# Redesigning a minibinder for a DUF4145 protein

The target was the DUF4145 domain-containing protein from the Parcubacteria group.

Target sequence: MKDKNNKNKKEKKILSQIKLKYFTVPKNGQDNFICFQCKKRSTKIGSGNMRVSPPEIRCEDCAIKNYAVEEGLDSLSVAASRRRRIFDISYLFQEMVIDRILKEEDKTYKNLSGEEYERAIEIASEMWNDNRVISKEEKWYIEETPSQKEIEEVFNEILDGIFLHRVEVLK

Starting binder: MTIEELIEELEEILEKIENGEEDVDDAIEELAELMKEISKYIGAEEYRFLRRMFDELKFIDDYGWKIDVLKDNLDAAIEALEEKL

Computed backbone of the complex, before any changes:
């Protein structure tokens, strides 16, 4: 019998409850957590303070509200729009990393498997999350509204440095 | 998981959403678990499209629209997998 609590859903709920134990950080989109701010159960991480134990993790709705307050924005729709722009720019970075990985491996999308693409996404996510220069520049590309070409020039400069020393990526 | 089992799981999620038996956010969570399984059976061109559709769901505030996009994502995934049978 499979209803709201089918086999995969039931297992995910059990594992998420275990991962909500002390000192566990949930995986966005997969694990359940209790939002530190609104106290609702969520799978959508909006923000988190990872400097405390256990981490203080907030859902997307609370992150948008906090962003609006932090930036002095009167409109939640404006706050959400700016958060969306950050996502779009991080996705541009992801695509640029993947394009470089394909060039390094002498591959194209036509001869790349879905698993290889997923691995490339993981690599790009690690680079995005670990590169504090990109994080420090997010206000630049939100407030100054540079063209995509201008953003790509900055990202290419950063990626030239990263990829200069890499040997193989998709192993 | 076999491709047939994966299709069955995706069809179950789609059925529950169509019948109003499951919250859309819970269904998205279930699809998230299956995305890596889907990647095992299709090429990067198809998977890239399905993954982008999935990543976009969190930016849809209107629940009716969110459900529509989720259904499209599930339908596209099922279709892509059935072509590999």
């Amino acid at each position: 019998m499979k209803d709201k609590n089918n086999k995969n859903k039931k297992e995910k709920k059990i594992l998420s409850q275990i991962k909500l134990k002390y000192f566990t950080v949930p995986k966005n989109g997969q694990d359940n957590f209790i939002c530190f701010q609104c106290k609702k159960r969520s799978t959508k991480i909006g923000s988190g303070n990872m400097r405390v134990s256990p981490p203080e993790i907030r859902c997307e709705d609370c992150a948008i509200k906090n962003y609006a307050v932090e930036e002095g924005l009167d409109s939640l729709s404006v706050a959400a729009s700016r958060r969306r722009r950050i996502f779009d720019i991080s996705y541009l970075f992801q695509e640029m990393v993947i394009d470089r990985i394909l060039k390094e491996e002498d591959k194209t999308y036509k001869n790349l498997s879905g698993e290889e693409y997923e691995r490339a996404i993981e690599i790009a996510s690690e680079m995005w999350n670990d590169n504090r220069v990109i994080s420090k520049e997010e206000k630049w590309y939100i407030e100054e509204t540079p063209s995509q070409k201008e953003i790509e020039e900055v990202f290419n400069e950063i990626l030239d440095g990263i990829f200069l020393h890499r040997v193989e990526v998709l192993k | 998981m076999t491709i047939e089992e994966l299709i069955e799981e995706l069809e179950e999620i789609l059925e529950k959403i169509e019948n109003g038996e499951e919250d859309v956010d819970d269904a998205i969570e279930e699809l998230a678990e299956l995305m890596k399984e889907i990647s095992k059976y299709i090429g990067a061109e198809e998977y890239r499209f399905l993954r982008r559709m999935f990543d976009e769901l969190k930016f849809i505030d209107d629940y009716g629209w969110k459900i529509d996009v989720l259904k499209d994502n599930l339908d596209a995934a099922i279709e892509a997998l059935e072509e590999k049978l």

All structures and binding outcomes described here were computed predictions, not measurements.

## Step 1: E29T

The binder replacement E29T ranked about level with the starting design, which remained the baseline, the best design so far. Neither glutamate nor threonine at this helix 2 position held a steady target contact, although the pose shifted.

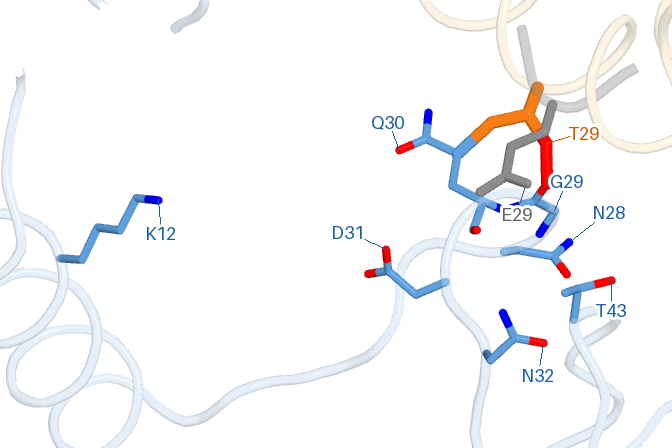
E29T, with the old side chain in gray, the new one in orange, and target residues including N28, Q30 and D31 in blue. In every panel, a dashed line is a polar contact in that particular model; some don't hold up in repeat predictions, and the text doesn't count them.

## Step 2: E8D+E30A

E8D+E30A left predicted binding essentially unchanged and was not kept. These positions, in helices 1 and 2, lacked stable target contacts before and after. In a shifted pose, binder D26 gained a salt bridge with target R51, and binder D62 packed against and hydrogen-bonded to target N28, without net benefit.

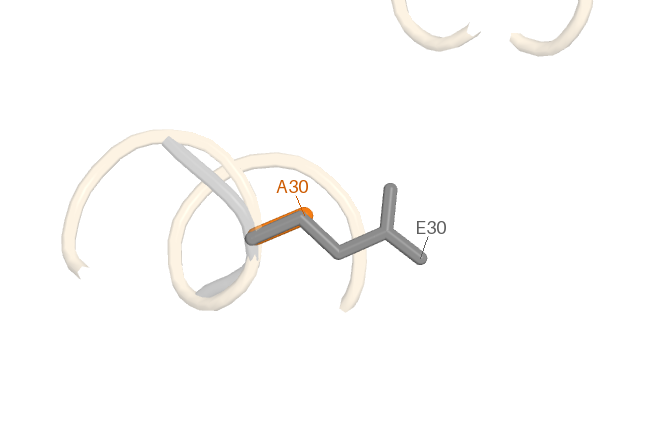
E30A, with the old binder laid onto the new pose and no target residue close enough to draw.

## Step 3: A44L

A44L ranked lower than the baseline. In helix 3, A44 had made a backbone hydrogen bond with target L112 and nestled against L112 and Y117. The variant could not be placed reliably, perhaps because leucine was too bulky for a site where the backbones met.

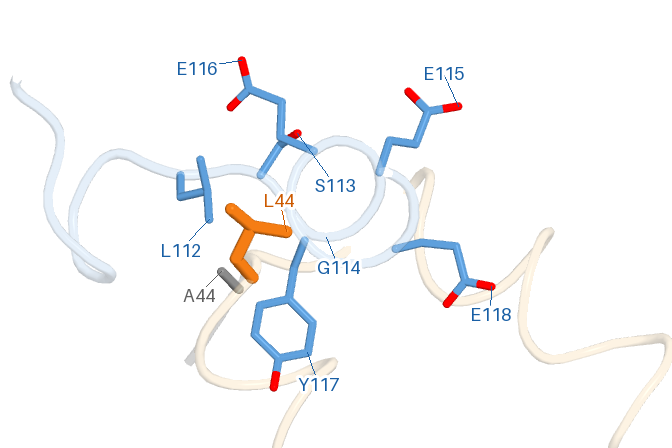
A44L laid onto the earlier pose, near target L112, G114 and Y117.

## Step 4: E22T+E29K

With E22T+E29K, the ranking stayed about the same and the baseline was retained. Loop position 22 had no persistent target partner in either form. The binder adopted a different pose in which K29, unlike the glutamate, lay against target M50, but the added contact brought no evident advantage.

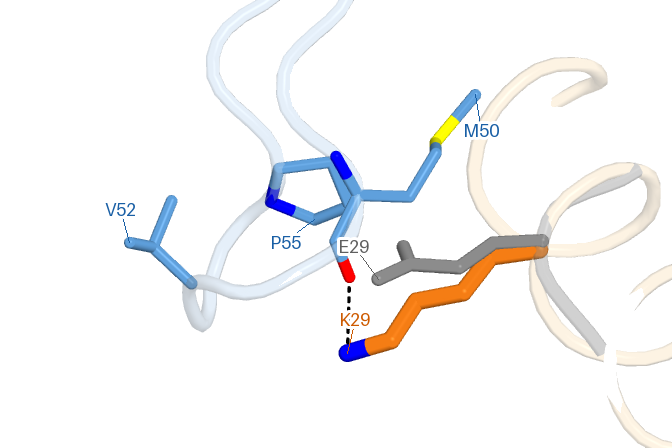
E29K near target M50, V52 and P55, with the old binder superimposed on the new pose.

## Step 5: K36R+S39V

The modelled interaction got weaker with K36R+S39V. In helix 2, K36 had rested against target E118 and formed a salt bridge with E122, while S39 had touched target G114 and shared a backbone hydrogen bond with E115.

No dependable pose emerged. Arginine preserved the charge, so crowding by the branched valine was a plausible cause, but neither replacement was tested alone.

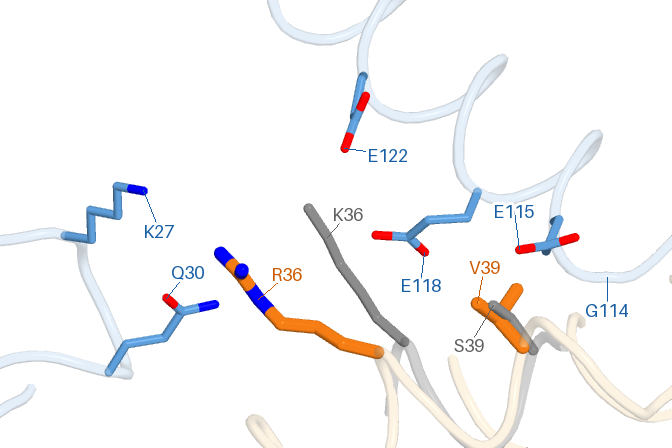
K36R+S39V overlaid on the earlier pose, beside target G114, E115, E118 and E122.

## Step 6: E45W

E45W was comparable to the baseline by the score and was set aside. The helix 3 glutamate had packed against target Y109 and K110, whereas tryptophan kept only Y109. As the pose shifted, binder D55 gained contact with target Y91, possibly offsetting the loss.

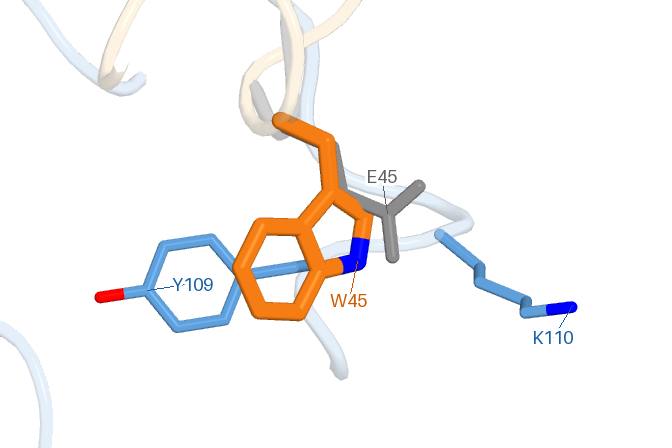
E45W beside target Y109 and K110, with the old binder aligned to the new pose.

## Step 7: A44I

Predicted binding was weaker with A44I. Alanine had fitted against target L112 and Y117, but isoleucine, like leucine, left the pose uncertain. Together, these results suggested that small size mattered more here than extra hydrophobic surface, probably to allow the backbone hydrogen bond with L112.

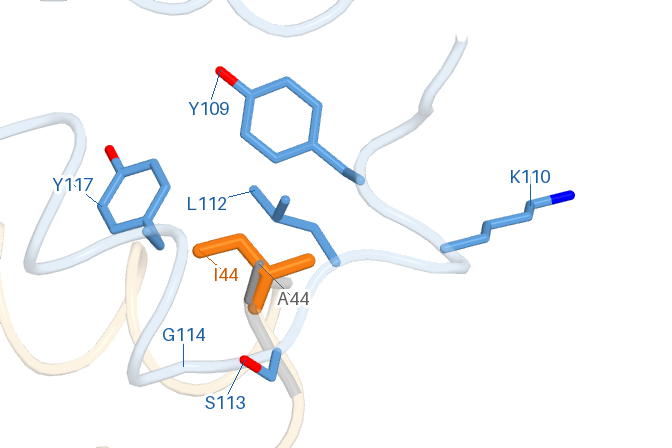
A44I placed on the earlier pose, among target residues including Y109, L112 and Y117.

## Step 8: E8L+R48F

E8L+R48F ranked worse. E8 had no steady target partner, but R48 in helix 3 had formed a salt bridge with target E95 and lain against Y109 and Y117. Phenylalanine could offer packing but no charge. That loss was the likelier cause, although the replacements were not separated and the variant's pose was unreliable.

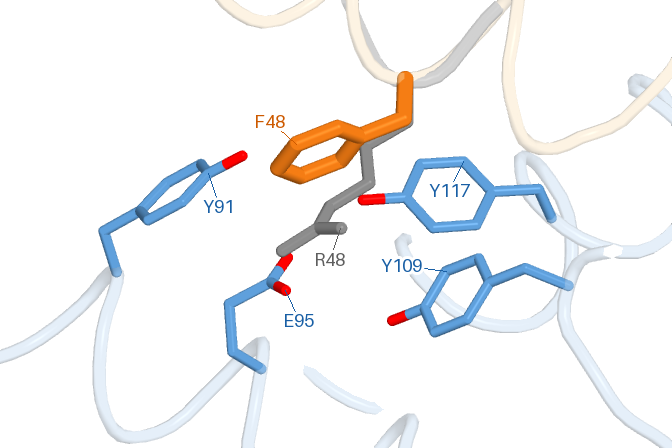
R48F laid onto the earlier pose, near target Y91, E95, Y109 and Y117.

## Step 9: R52K+F59G

The pair R52K+F59G was inferior by the score. In helix 3, R52 had contacted target Y91 near the like-charged R84, and F59 had packed against target F87. The variant had no trustworthy pose. Glycine removed an aromatic ring and may have loosened the helix, though a contribution from lysine could not be excluded.

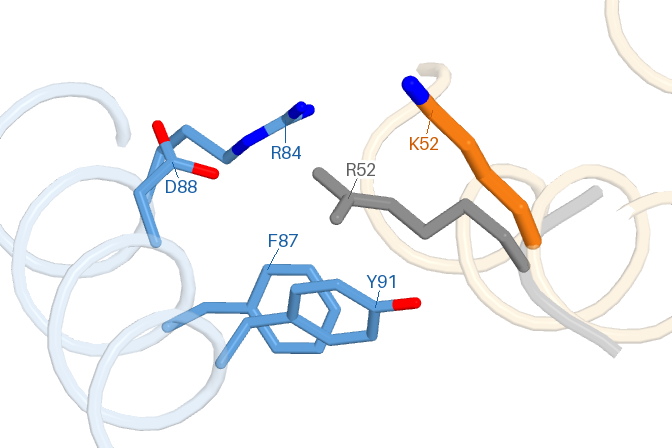
R52K overlaid on the earlier pose, near target R84, F87, D88 and Y91.

## Step 10: D55S+D61F

D55S+D61F ranked higher and became the baseline. D55 in helix 3 had only grazed target F87, and serine made no steady contact. Loop position 61, previously without a stable partner, now brushed target I45. The pose shifted, and binder R51 gained packing against target Y117.

Such faint contacts at the replaced positions did not explain the gain. Removing negative charge may have helped, but neither replacement could be credited alone.

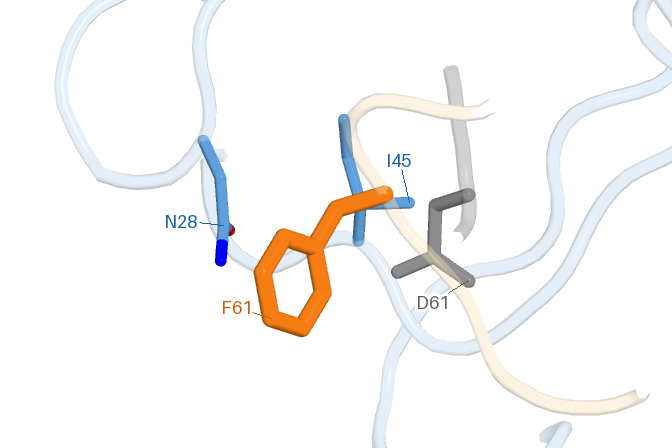
D61F near target N28 and I45, with the old binder superimposed on the new pose.

## Step 11: R52Y

R52Y weakened the modelled interaction relative to the new baseline. Arginine had leaned on target Y91, and the tyrosine variant could not be positioned with confidence. Losing a flexible, positive side chain may have been costly in this sequence context.

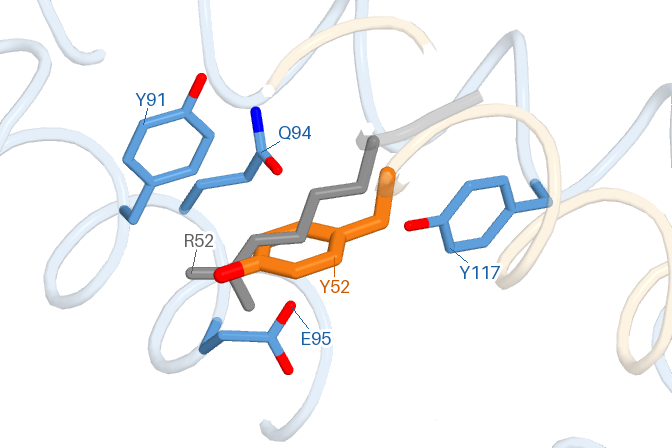
R52Y placed on the earlier pose, near target Y91, Q94, E95 and Y117.

## Step 12: R51Y+K71I

Predicted binding was far weaker with R51Y+K71I. Binder R51, in helix 3, had packed against target Y117 and E118 and formed a salt bridge with the latter. K71, in helix 4, had no lasting target contact. Loss of the charge pair was a likely explanation, but the new pose was uncertain and K71I might also have contributed.

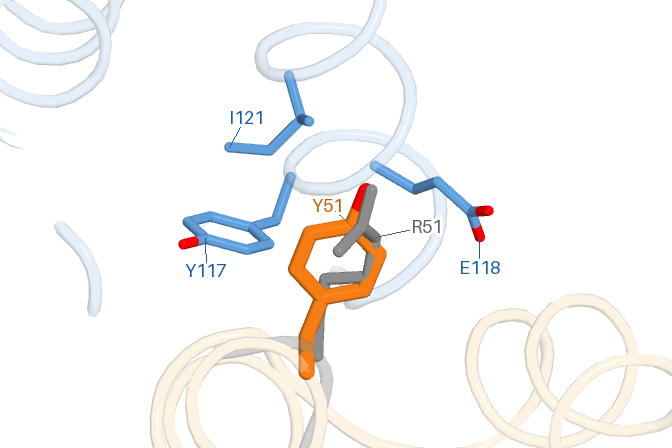
R51Y with target Y117, E118 and I121.

## Step 13: F59Y

F59Y was superior by the score and was carried forward. Both rings packed against target I86 and F87, although the pose shifted. Tyrosine preserved the aromatic surface suited to this hydrophobic patch, but no hydrogen bond appeared for its hydroxyl, so the contacts left the improvement unexplained.

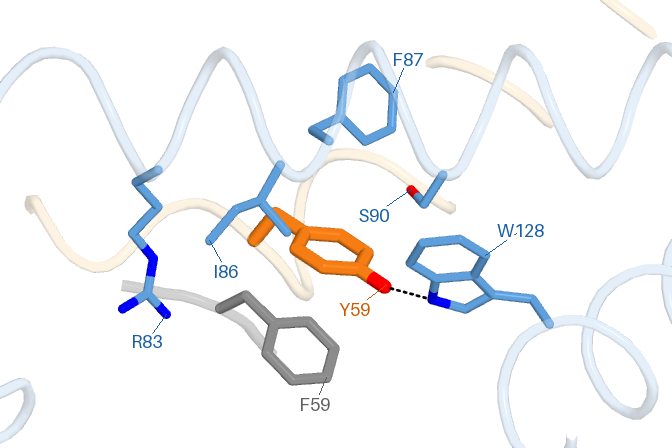
F59Y near target R83, I86 and F87, with the old binder aligned to the new pose.

## Step 14: R52Y+E56K

The modelled interaction got stronger with R52Y+E56K, and both replacements entered the baseline. R52 had packed against target F87 and Y91 and formed a salt bridge with D88. Y52 retained the packing, while K56 took over the bridge to D88. Position 56 kept its contact with target F87 but gave up its bridge to R84.

Elsewhere, binder F61 and Y63 lost contact with target I64 and I45, respectively, and binder D62 no longer sat near the like-charged target E60.

R52Y alone had ranked lower in step 11, so lysine plausibly supplied the charge that tyrosine lacked. The comparison was imperfect, however, because F59Y had been added in between.

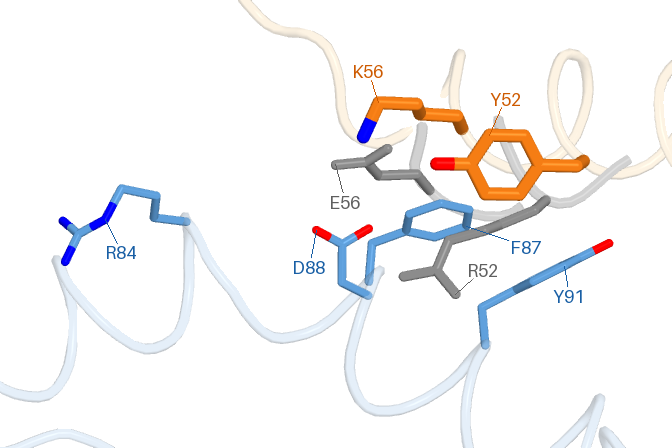
R52Y+E56K with target R84, F87, D88 and Y91.

## Step 15: R51N

R51N ranked lower and was discarded. Arginine had reached target Y117 and I121 and paired with E118, whereas the shorter, neutral asparagine only skimmed Y91, Q94 and I121. Binder D23 gained contact with target M50, and binder E45 lost target K110. This single replacement supported the inference that position 51 needed length and positive charge.

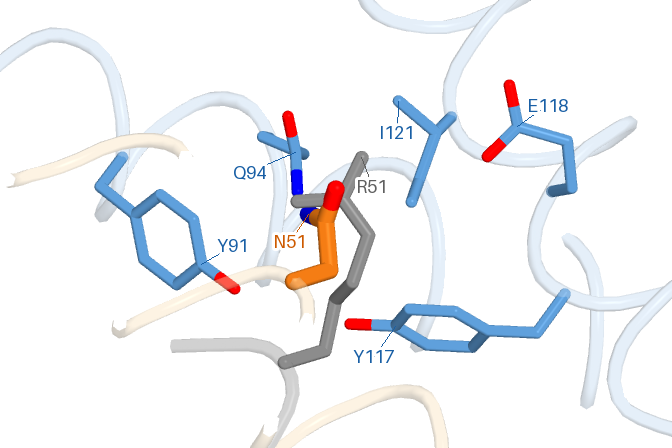
R51N with target Y91, Q94, Y117, E118 and I121.

## Step 16: E45R

With E45R, predicted binding was weaker, so the baseline stood. Arginine kept the contact with target Y109 but lost K110, while binder Y63 met target I45 in a shifted pose. Tryptophan had lost K110 without penalty in an earlier baseline, so repulsion between arginine and that lysine seemed a better explanation than lost packing alone.

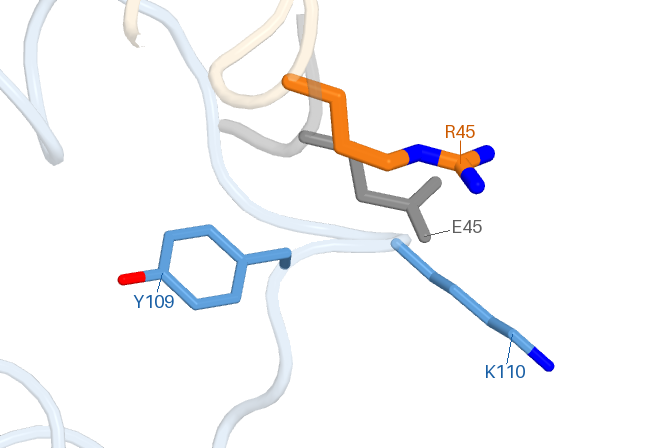
E45R beside target Y109 and K110.

## Step 17: E22D+R48H

E22D+R48H ranked far worse. E22 had made only glancing contact with target L20, whereas R48 had paired with target E95 and packed against Y109 and Y117. No reliable pose was found. Histidine, shorter and mostly neutral, probably could not maintain the salt bridge, although, as in step 8, the position 48 replacement was not isolated.

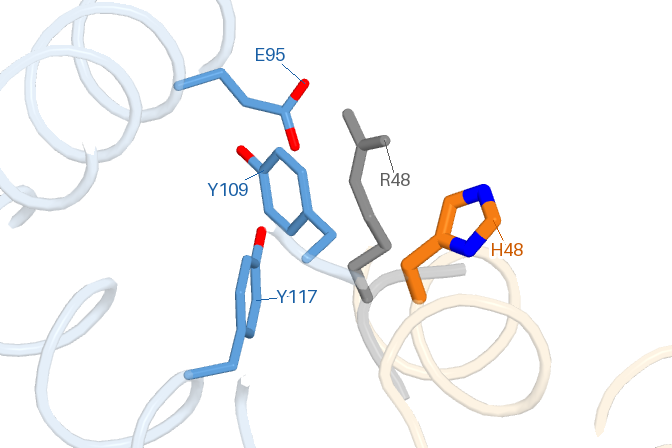
R48H laid onto the earlier pose, near target E95, Y109 and Y117.

## The resulting design

The best design came from step 14 and carried R52Y+D55S+E56K+F59Y+D61F. It ranked far higher than the start, and its interface was predicted with confidence.

Final binder: MTIEELIEELEEILEKIENGEEDVDDAIEELAELMKEISKYIGAEEYRFLRYMFSKLKYIFDYGWKIDVLKDNLDAAIEALEEKL

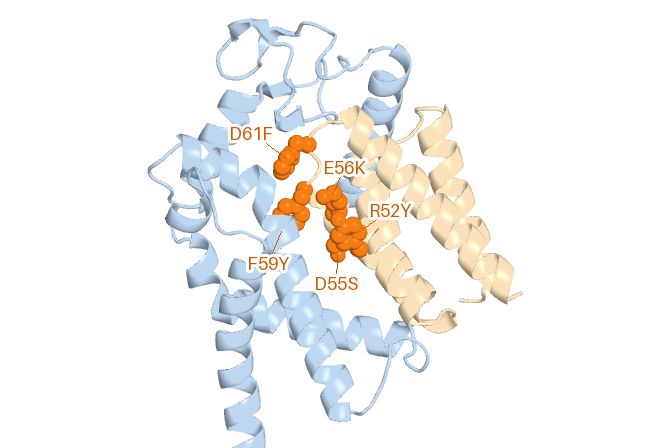
The final complex, with the target in pale blue, the binder in pale orange, and side chains that differ from the start as orange spheres.

## What the predictions favored

The predictions favored an interface built on binder helix 3. Long, positive side chains suited positions 48 and 51, where arginines paired with target E95 and E118 and packed against Y117. Aromatic residues at 52 and 59 covered target I86, F87 and Y91, with Y52 favored in the company of K56, which paired with target D88. S55 and F61, beneficial as a pair, finally rested against target F87 and R83, respectively.

Binder S39, I42 and a small A44 made backbone hydrogen bonds with target E115, G114 and L112, respectively, while binder Y47 hydrogen-bonded to target E118. Further salt bridges joined binder K36 to target E122, and binder D23, D26 and E29 to target R51, although E29 had been replaceable early on.

The predictions argued against bulk at 44, positive charge at 45, and giving up the arginine at 51. On the less certain evidence of paired replacements, they also disfavored removing the arginine at 48 or the ring at 59, and altering K36 and S39 together.